The target was cold shock-like protein CspA.

Target sequence: MASGIVKWFNDAKGFGFIKPDDGEEELFAHFSAIQMSGFKTLKEGQRVVFEIVQGPKGKQATNIQDANQ

Starting antibody Fv, numbered sequentially along each chain: VH: EVQLVESGGGLVQPGGSLRLSCAASGFTFSDNEMNWVRQAPGKGLEWVGEIMPKDLGYTTHYAESVKGRFTISRDDSKNSLYLQMNSLKTEDTAVYYCARLVPNIVLIFLGLTTEQPWGQGTTVTVSS VL: DIVMTQTPLSLSVTPGQPASISCKSSQSGNEKYFALFINWVLQKPGQSPQRLIYEASNRDSGVPDRFSGSGSGTDFTLKISRVEAEDVGVYYCMQNETPTTFGQGTKLEIK

This is the structural model for those sequences.
């Protein structure tokens, strides 16, 4: 389980990027990987916890949760 | 193979209505935003509007030139996209295309084909 | 709305010579990520549009390596290192961060 900060998230298109606390590269984040009910979104500056997986275009975040909830 | 097939074009008088359809195949239609784009005779491409997938609330957005007159809808069970055009004007004369205009990084994350063809188009003529 | 301005609007090129098309946006939402939404599209005579370049610089599948895209911020460029007869058509830059907008198009002809 890793932690980091949401760098940018486009609500209309449902994707963005997370900067992990212990890593150099930003991770792709899709709204379908967010662990919440209803409309799934993230906000710039939000602290999150997640799992890192290797995807075809680079590392991605999965099982994304708000670090404060 | 990804395919998009538009239909429903024709000749209509100003003030009339017309409904266009787009049949999609070869990808998971329900996961994807879909777009309508038009091209007036001898002119460039003009975006008409979009509809987002269910998990983004089926939200729609429209170009200012069609707002209030055109409505985009979809039926995910039929892999179909629709454009309802009301109060048609001669300026709406164009070939209408449906298209999937999704950044490739999103498609790769979803495990979907990155092939993004345009349909063949359907012609709408608004004339007296 | 983001206005995409292409220059030139018309090119006439001798086969084997290079071509370059400029596309400038009036603004760029988030400047770091705007390139993700930048595509180049070709419409050959009598055909539907087809994507050549996605995310500003990546060639679509089957696109010859003589096509290249570059740019960042608000300035983007499509280059063809050696024009061939099959390259004739109208080239559009576009951005698909809502609302989607297209450049005016650049008509490429062989002279």
């Amino acid at each position: 389980m890793a932690s980091g900060i949401v760098k940018w998230f486009n609500d209309a298109k449902g994707f963005g990027f997370i900067k992990p606390d212990d890593g150099e590269e930003e991770l792709f984040a899709h709204f379908s990987a967010i662990q919440m009910s209803g409309f799934k979104t993230l906000k710039e500056g939000q602290r999150v916890v997640f799992e890192i997986v290797q995807g075809p275009k680079g590392k991605q975040a999965t099982n994304i949760q708000d670090a404060n909830q | 193979e990804v395919q998009l097939v538009e239909s429903g074009g024709g000749l209509v008088q100003p003030g009339g209505s017309l409904r266009l359809s787009c049949a999609a195949s070869g990808f998971t239609f329900s996961d994807n935003e879909m777009n309508w784009v038009r091209q007036a005779p001898g002119k460039g491409l003009e975006w008409v509007g979009e509809i987002m997938p269910k998990d983004l609330g089926y939200t729609t957005h429209y170009a200012e030139s069609v707002k209030g007159r055109f409505t985009i809808s979809r039926d995910d069970s039929k892999n179909s996209l629709y454009l309802q055009m009301n109060s048609l004007k001669t300026e709406d004369t164009a070939v209408y295309y449906c298209a999937r205009l999704v950044p490739n990084i999103v498609l790769i994350f979803l495990g979907l084909t990155t092939e993004q063809p345009w349909g063949q188009g359907t012609t709408v003529t608004v004339s007296s | 709305d983001i206005v995409m301005t292409q220059t030139p609007l018309s090119l006439s090129v001798t086969p084997g010579q290079p071509a370059s098309i400029s596309c400038k946006s009036s603004q760029s939402g988030n400047e770091k990520y705007f390139a993700l939404f930048i595509n180049w599209v070709l419409q050959k005579p009598g055909q539907s549009p087809q994507r050549l370049i996605y995310e500003a610089s990546n060639r679509d599948s089957g696109v010859p390596d003589r096509f290249s895209g570059s740019g960042s911020g608000t300035d983007f460029t499509l280059k063809i290192s050696r024009v061939e007869a099959e390259d004739v058509g109208v080239y559009y830059c576009m951005q698909n961060e809502t609302p989607t907008t297209f450049g005016q198009g650049t008509k490429l002809e062989i002279k």

Nothing was measured: the structures were predicted, and every binding outcome was inferred from them.

The first mutant combined heavy-chain V106L and T113S, both in CDR-H3. V106 lay against target F15 and F28, while T113 made no consistent contact. Predicted binding was essentially unchanged, and the starting design remained the reference, the best design so far. L106 touched target F15 but not F28, and S113 stayed off the interface, so the longer leucine apparently added no useful packing.

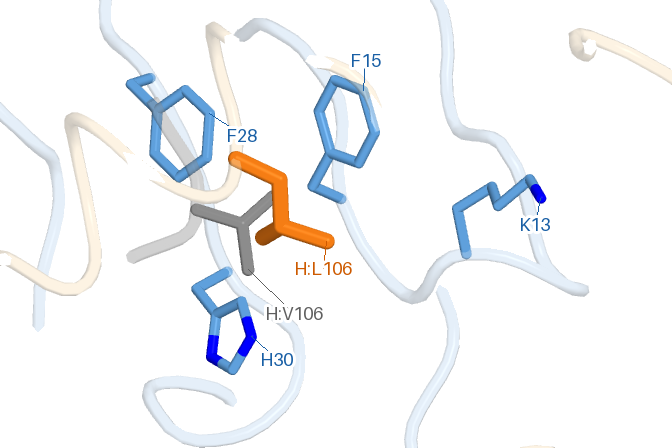
Heavy-chain V106L, with the old side chain in gray, the new one in orange, and target K13, F15, F28 and H30 in blue. The close-ups each come from a single predicted structure, whose polar contacts are dashed; the text counts only contacts that most of the models share.

Heavy-chain F109Y in CDR-H3 was paired with light-chain N58K in CDR-L2. F109 contacted target F28, H30 and Q60, whereas N58 only grazed target K57. The calculation showed no clear preference, and neither mutation was kept. Y109 retained the same partners, K58 brought a positive charge near target K57, and heavy-chain L110 lost contact with target H30. The added hydroxyl seemed to be tolerated.

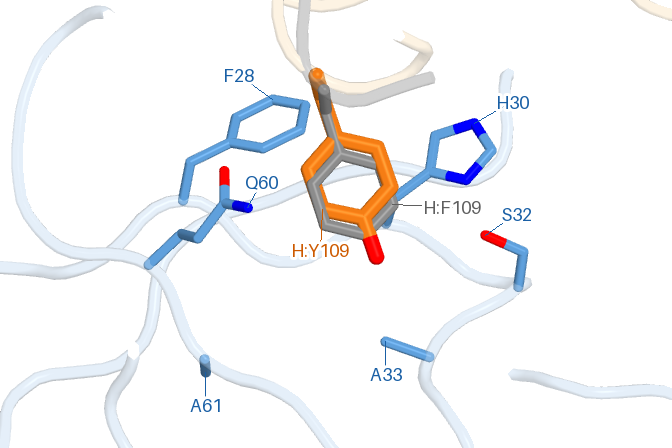
Heavy-chain F109Y beside target F28, H30 and Q60.

Heavy-chain F109Y was then combined with heavy-chain L56F in CDR-H2. L56 rested on target G14 and F31, and F109 on target F28, H30 and Q60. This mutant was a better predicted binder and became the reference. F56 extended the leucine's contacts to target A12, K13 and F39, Y109 exchanged target H30 for K57, and heavy-chain I108 left target P56. Broader packing may have helped, but the gain could not be assigned to either mutation alone.

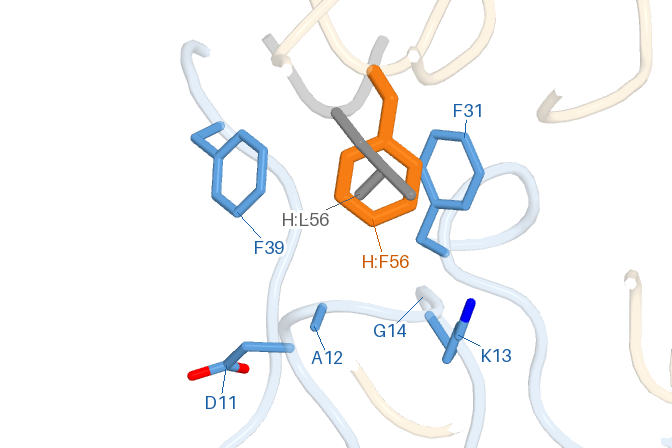
Heavy-chain L56F with target A12, K13, G14, F31 and F39.

Heavy-chain M52N replaced a CDR-H2 methionine that only brushed target A12. Predicted binding stayed level, so methionine was retained. N52 was just as peripheral, which probably explained the tolerance. Elsewhere in the heavy chain, F56 lost target A12 and F39, I108 regained target P56, and Y109 shifted from target K57 back to H30.

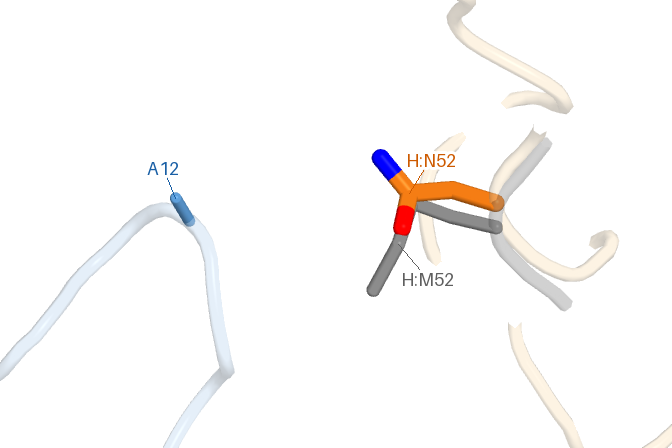
Heavy-chain M52N near target A12.

The next mutant carried heavy-chain F56L and L101F. F56 covered target A12, K13, G14, F31 and F39, while L101 in CDR-H3 had no stable target partner. The pair was neither favored nor disfavored by the calculation, and the reference stood. L56 touched only target F31, and F101 found no lasting contact. Heavy-chain Y109 lost target K57, light-chain E97 lost a hydrogen bond to target N10, and light-chain Y33 gained packing with target E26. The wide footprint of F56 thus appeared dispensable, at least alongside F101.

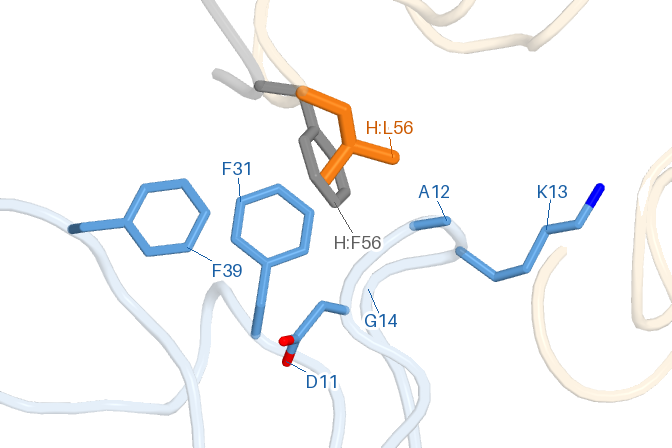
Heavy-chain F56L with target A12, K13, G14, F31 and F39.

Heavy-chain G111E added an acidic side chain to a CDR-H3 position in marginal contact with target P56. It made little difference to predicted binding and was not carried forward. E111 settled against target P56, while heavy-chain F56 lost target A12 and F39. The glutamate formed no salt bridge, so its charge probably contributed little.

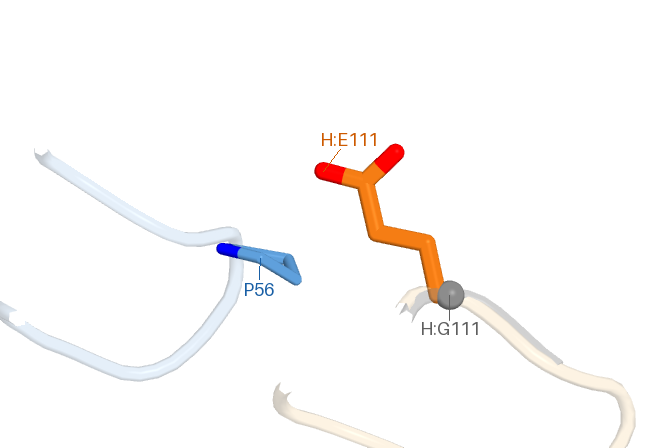
Heavy-chain G111E next to target P56.

Heavy-chain L110I altered the branching of a CDR-H3 residue that leaned on target H30. The mutant was a comparable predicted binder, and leucine stayed. I110 preserved the histidine contact, and heavy-chain I108 picked up target P56. Either aliphatic shape seemed adequate against this ring.

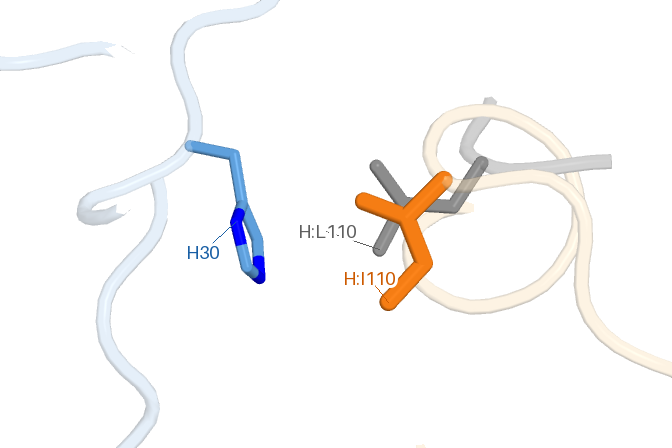
Heavy-chain L110I beside target H30.

Light-chain N30D introduced a negative charge in CDR-L1, where the asparagine lay against target W8. Computed binding hardly moved, leaving the reference in place. D30 also contacted the tryptophan, consistent with the similar size and shape of aspartate and asparagine.

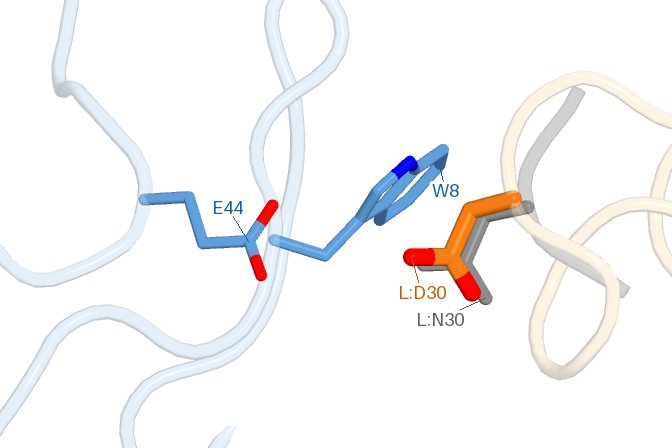
Light-chain N30D with target W8 and E44.

Heavy-chain F56D and V106I were introduced together. In the reference, F56 spanned target A12, K13, G14, F31 and F39, and V106 touched target F15. Predicted binding was stronger, and both mutations entered the reference. D56 only skimmed target A12 and F31, I106 remained on target F15, and heavy-chain P103 gained packing against target K13. Isoleucine may have fitted the aromatic surface more closely, although this mutant alone could not separate the two effects. The improvement came despite the loss of the ring at position 56.

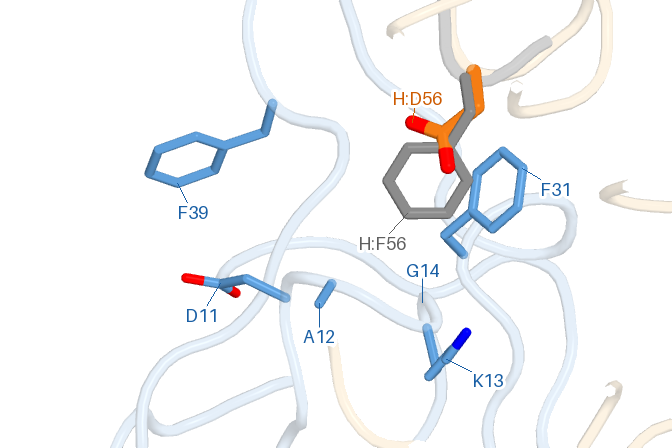
Heavy-chain F56D with target A12, K13, G14, F31 and F39.

Heavy-chain I106V was next paired with heavy-chain G111L. I106 sat on target F15, and G111 scarcely reached target P56. The combination was predicted to diminish binding and was dropped. V106 still met target F15, and heavy-chain L111 and I108 both contacted target P56. However, target K13 lost its salt bridge to heavy-chain E50 and its packing with heavy-chain P103, and target N10 lost its hydrogen bond to light-chain E97. These losses may have outweighed the extra contact with the proline.

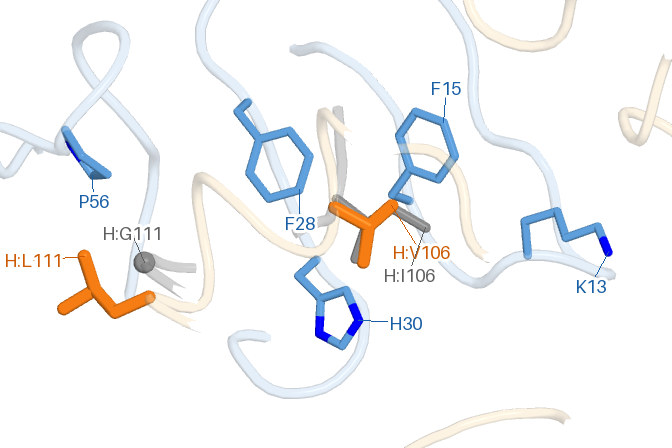
Heavy-chain I106V and G111L with target K13, F15, F28, H30 and P56.

Heavy-chain I106V was also made alone, removing a methyl group from the side chain facing target F15. The result was a poorer predicted binder, so isoleucine was kept. V106 maintained the F15 contact, but heavy-chain P103 again came away from target K13. This isolated a benefit of isoleucine in the D56 background. Because leucine had offered no gain over valine in the earlier double mutant, the position probably rewarded added bulk together with branching near the backbone, perhaps by steadying the loop.

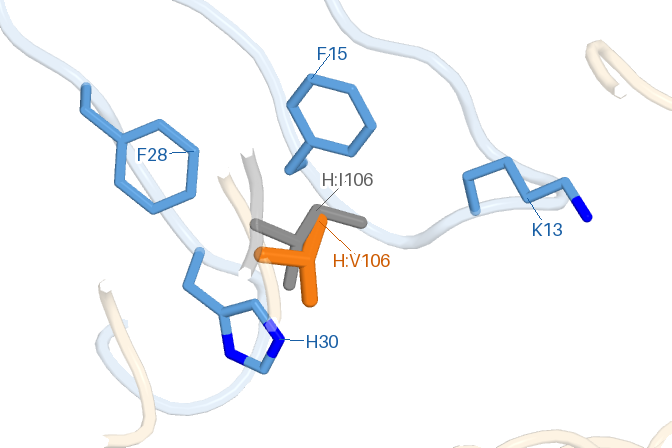
Heavy-chain I106V with target K13, F15, F28 and H30.

Heavy-chain D56N removed the charge from a residue in glancing contact with target A12 and F31. Predicted binding was about the same, and aspartate remained in the reference. N56 made fuller contact with target F31. Neither that packing nor the negative charge seemed decisive at this position.

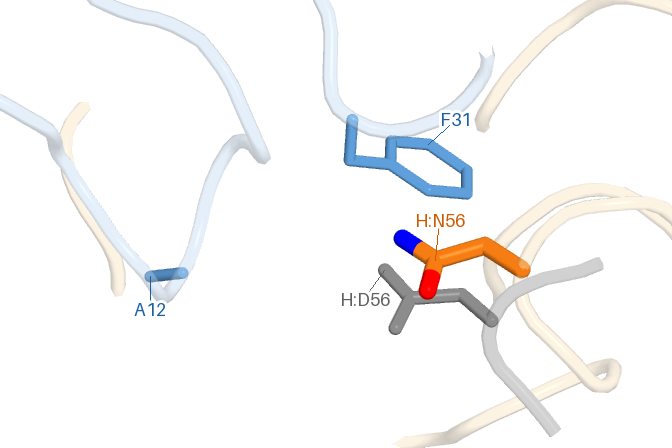
Heavy-chain D56N near target A12 and F31.

Heavy-chain I105E in CDR-H3 was combined with light-chain Y33N in CDR-L1. I105 lay across target F15, F17 and F28, while Y33 contacted target W8 and F17 and hydrogen-bonded to target E26. Predicted binding was far weaker, and the mutant was discarded. E105 kept target F15 and formed a salt bridge with target K57, and N33 kept only target W8. Light-chain N30 and F37 both lost target W8, and light-chain K32 lost its salt bridge to target E26. Heavy-chain Y109 gained target F17 and a backbone hydrogen bond to target Q60, and heavy-chain L110 reached target F28. The likely cause was the replacement of hydrophobic cover on the target's aromatic strands with polar groups, though each mutation's share was unresolved.

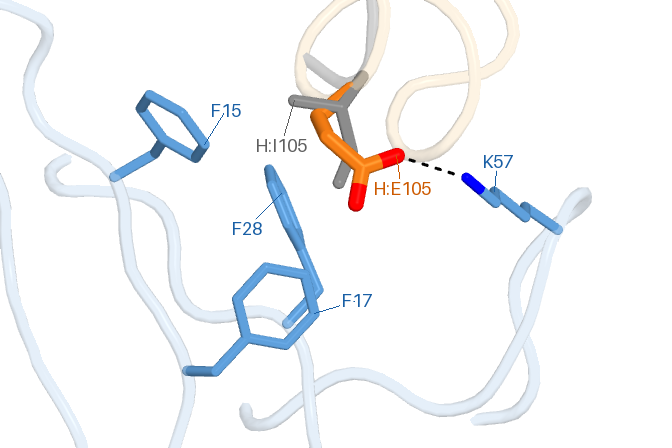
Heavy-chain I105E with target F15, F17, F28 and K57.

Another mutant joined heavy-chain L110W to light-chain N30I. L110 touched target H30, and N30 touched target W8. The calculation disfavored the pair, and the reference was unchanged. W110 contacted target F28 as well as H30, and I30 stayed on target W8. The contacts did not explain the decline or show which mutation caused it.

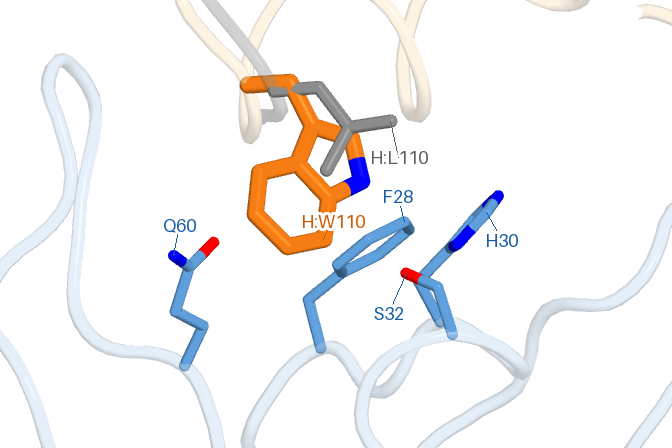
Heavy-chain L110W with target F28, H30, S32 and Q60.

Light-chain Y33M and F37W changed two CDR-L1 aromatics. Y33 engaged target W8, F17 and E26, and F37 rested against target W8, N10 and F15. Weaker binding was predicted, and neither mutation was adopted. M33 retained only target W8, while W37 touched target N10, K13 and F15 but no longer W8. Light-chain N30 also lost target W8, and the salt bridge from light-chain K32 to target E26 disappeared. In the heavy chain, I106 took over target F28 from I105, and Y109 gained target F17 and a backbone hydrogen bond to target Q60. Both mutants lacking Y33 therefore had disrupted contacts around target W8 and E26, suggesting that its ring and hydroxyl helped organize this region, although it was never changed alone.

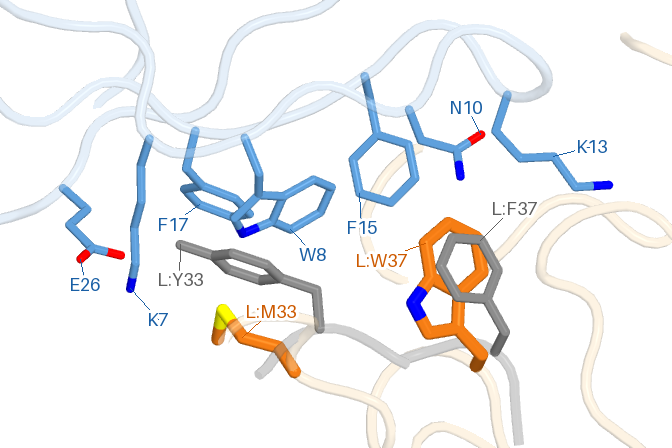
Light-chain Y33M and F37W with target W8, N10, K13, F15, F17 and E26.

Heavy-chain I108E placed a glutamate at a CDR-H3 position where isoleucine lay alongside target K57. The mutation was predicted to boost binding and was carried into the reference. E108 preserved the packing and added a salt bridge to the lysine. Heavy-chain Y109 gained a backbone hydrogen bond to target Q60, while heavy-chain I105 lost target F28. Glutamate probably suited this target loop because its methylene groups could lie along the lysine while its carboxylate paired with the charge. Unlike the glutamate tried at heavy-chain 105, it reached K57 without replacing a residue that covered the aromatic strands.

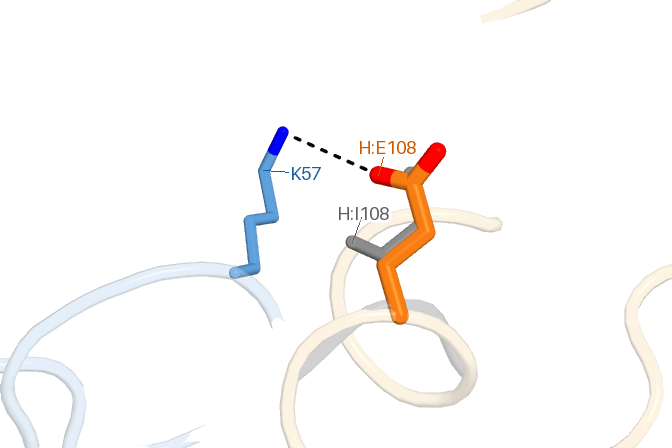
Heavy-chain I108E beside target K57.

Light-chain F37L removed the ring that contacted target W8, N10 and F15. Predicted binding was much as before, and phenylalanine was retained. L37 touched only target F15, heavy-chain P103 gained contact with that residue, and light-chain L36 moved from target F15 to F17. Neighboring hydrophobic residues may have compensated for the smaller side chain.

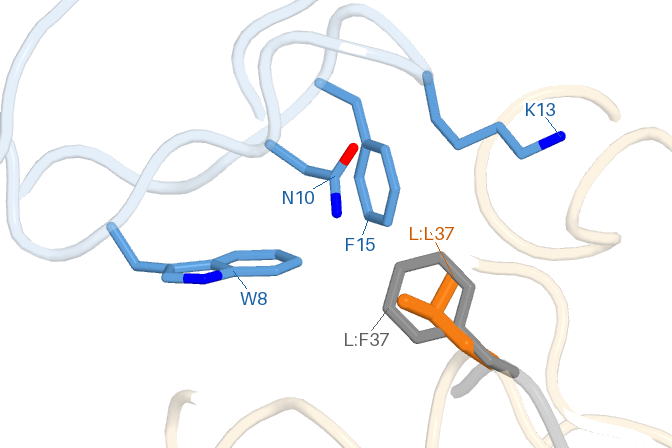
Light-chain F37L with target W8, N10, K13 and F15.

The best design overall was the reference established by heavy-chain I108E. It differed from the start by heavy-chain L56D, V106I, I108E and F109Y, with the light chain unchanged. Its predicted binding was far stronger than that of the starting design, and its interface was modelled with confidence.

Final design: VH: EVQLVESGGGLVQPGGSLRLSCAASGFTFSDNEMNWVRQAPGKGLEWVGEIMPKDDGYTTHYAESVKGRFTISRDDSKNSLYLQMNSLKTEDTAVYYCARLVPNIILEYLGLTTEQPWGQGTTVTVSS VL: DIVMTQTPLSLSVTPGQPASISCKSSQSGNEKYFALFINWVLQKPGQSPQRLIYEASNRDSGVPDRFSGSGSGTDFTLKISRVEAEDVGVYYCMQNETPTTFGQGTKLEIK

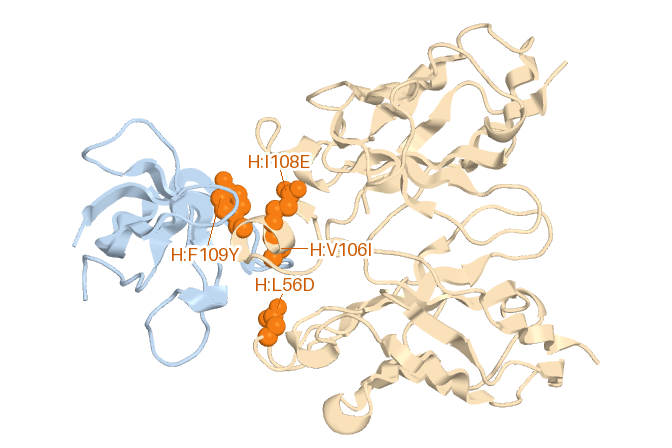
The final complex, with the target in pale blue, the binder in pale orange, and side chains that differ from the start as orange spheres.

Taken together, the predictions favored hydrophobic cover over the target's aromatic strand residues, with complementary polar groups around them. Heavy-chain I105 and I106 and light-chain Y33, L36 and F37 covered target W8, F15 and F17, while heavy-chain Y109 and L110 met target F28 and H30. Isoleucine was preferred to valine at heavy-chain 106. Leucine or isoleucine served at heavy-chain 110, and phenylalanine or leucine at light-chain 37. Only aromatic residues were examined at heavy-chain 109.

At the target's loop lysines, the favored design presented acidic side chains. Heavy-chain E108 opposite target K57 was supported by a single mutation, whereas heavy-chain E33 and E50 paired with target K13 but were never varied. Light-chain K32 and Y33 supplied a salt bridge and a hydrogen bond to target E26. Heavy-chain 56 accepted quite different side chains and appeared to need no large ring.

The calculations argued against shortening heavy-chain I106 to valine and, most strongly, against making heavy-chain I105 and light-chain Y33 charged or small and polar together. Tryptophan at heavy-chain 110 or light-chain 37 also appeared in disfavored mutants, though only alongside a second mutation. Additional contacts alone did not reliably improve predicted binding, which seemed to depend more on matching shape to the aromatic surface and charge to the loops beside it.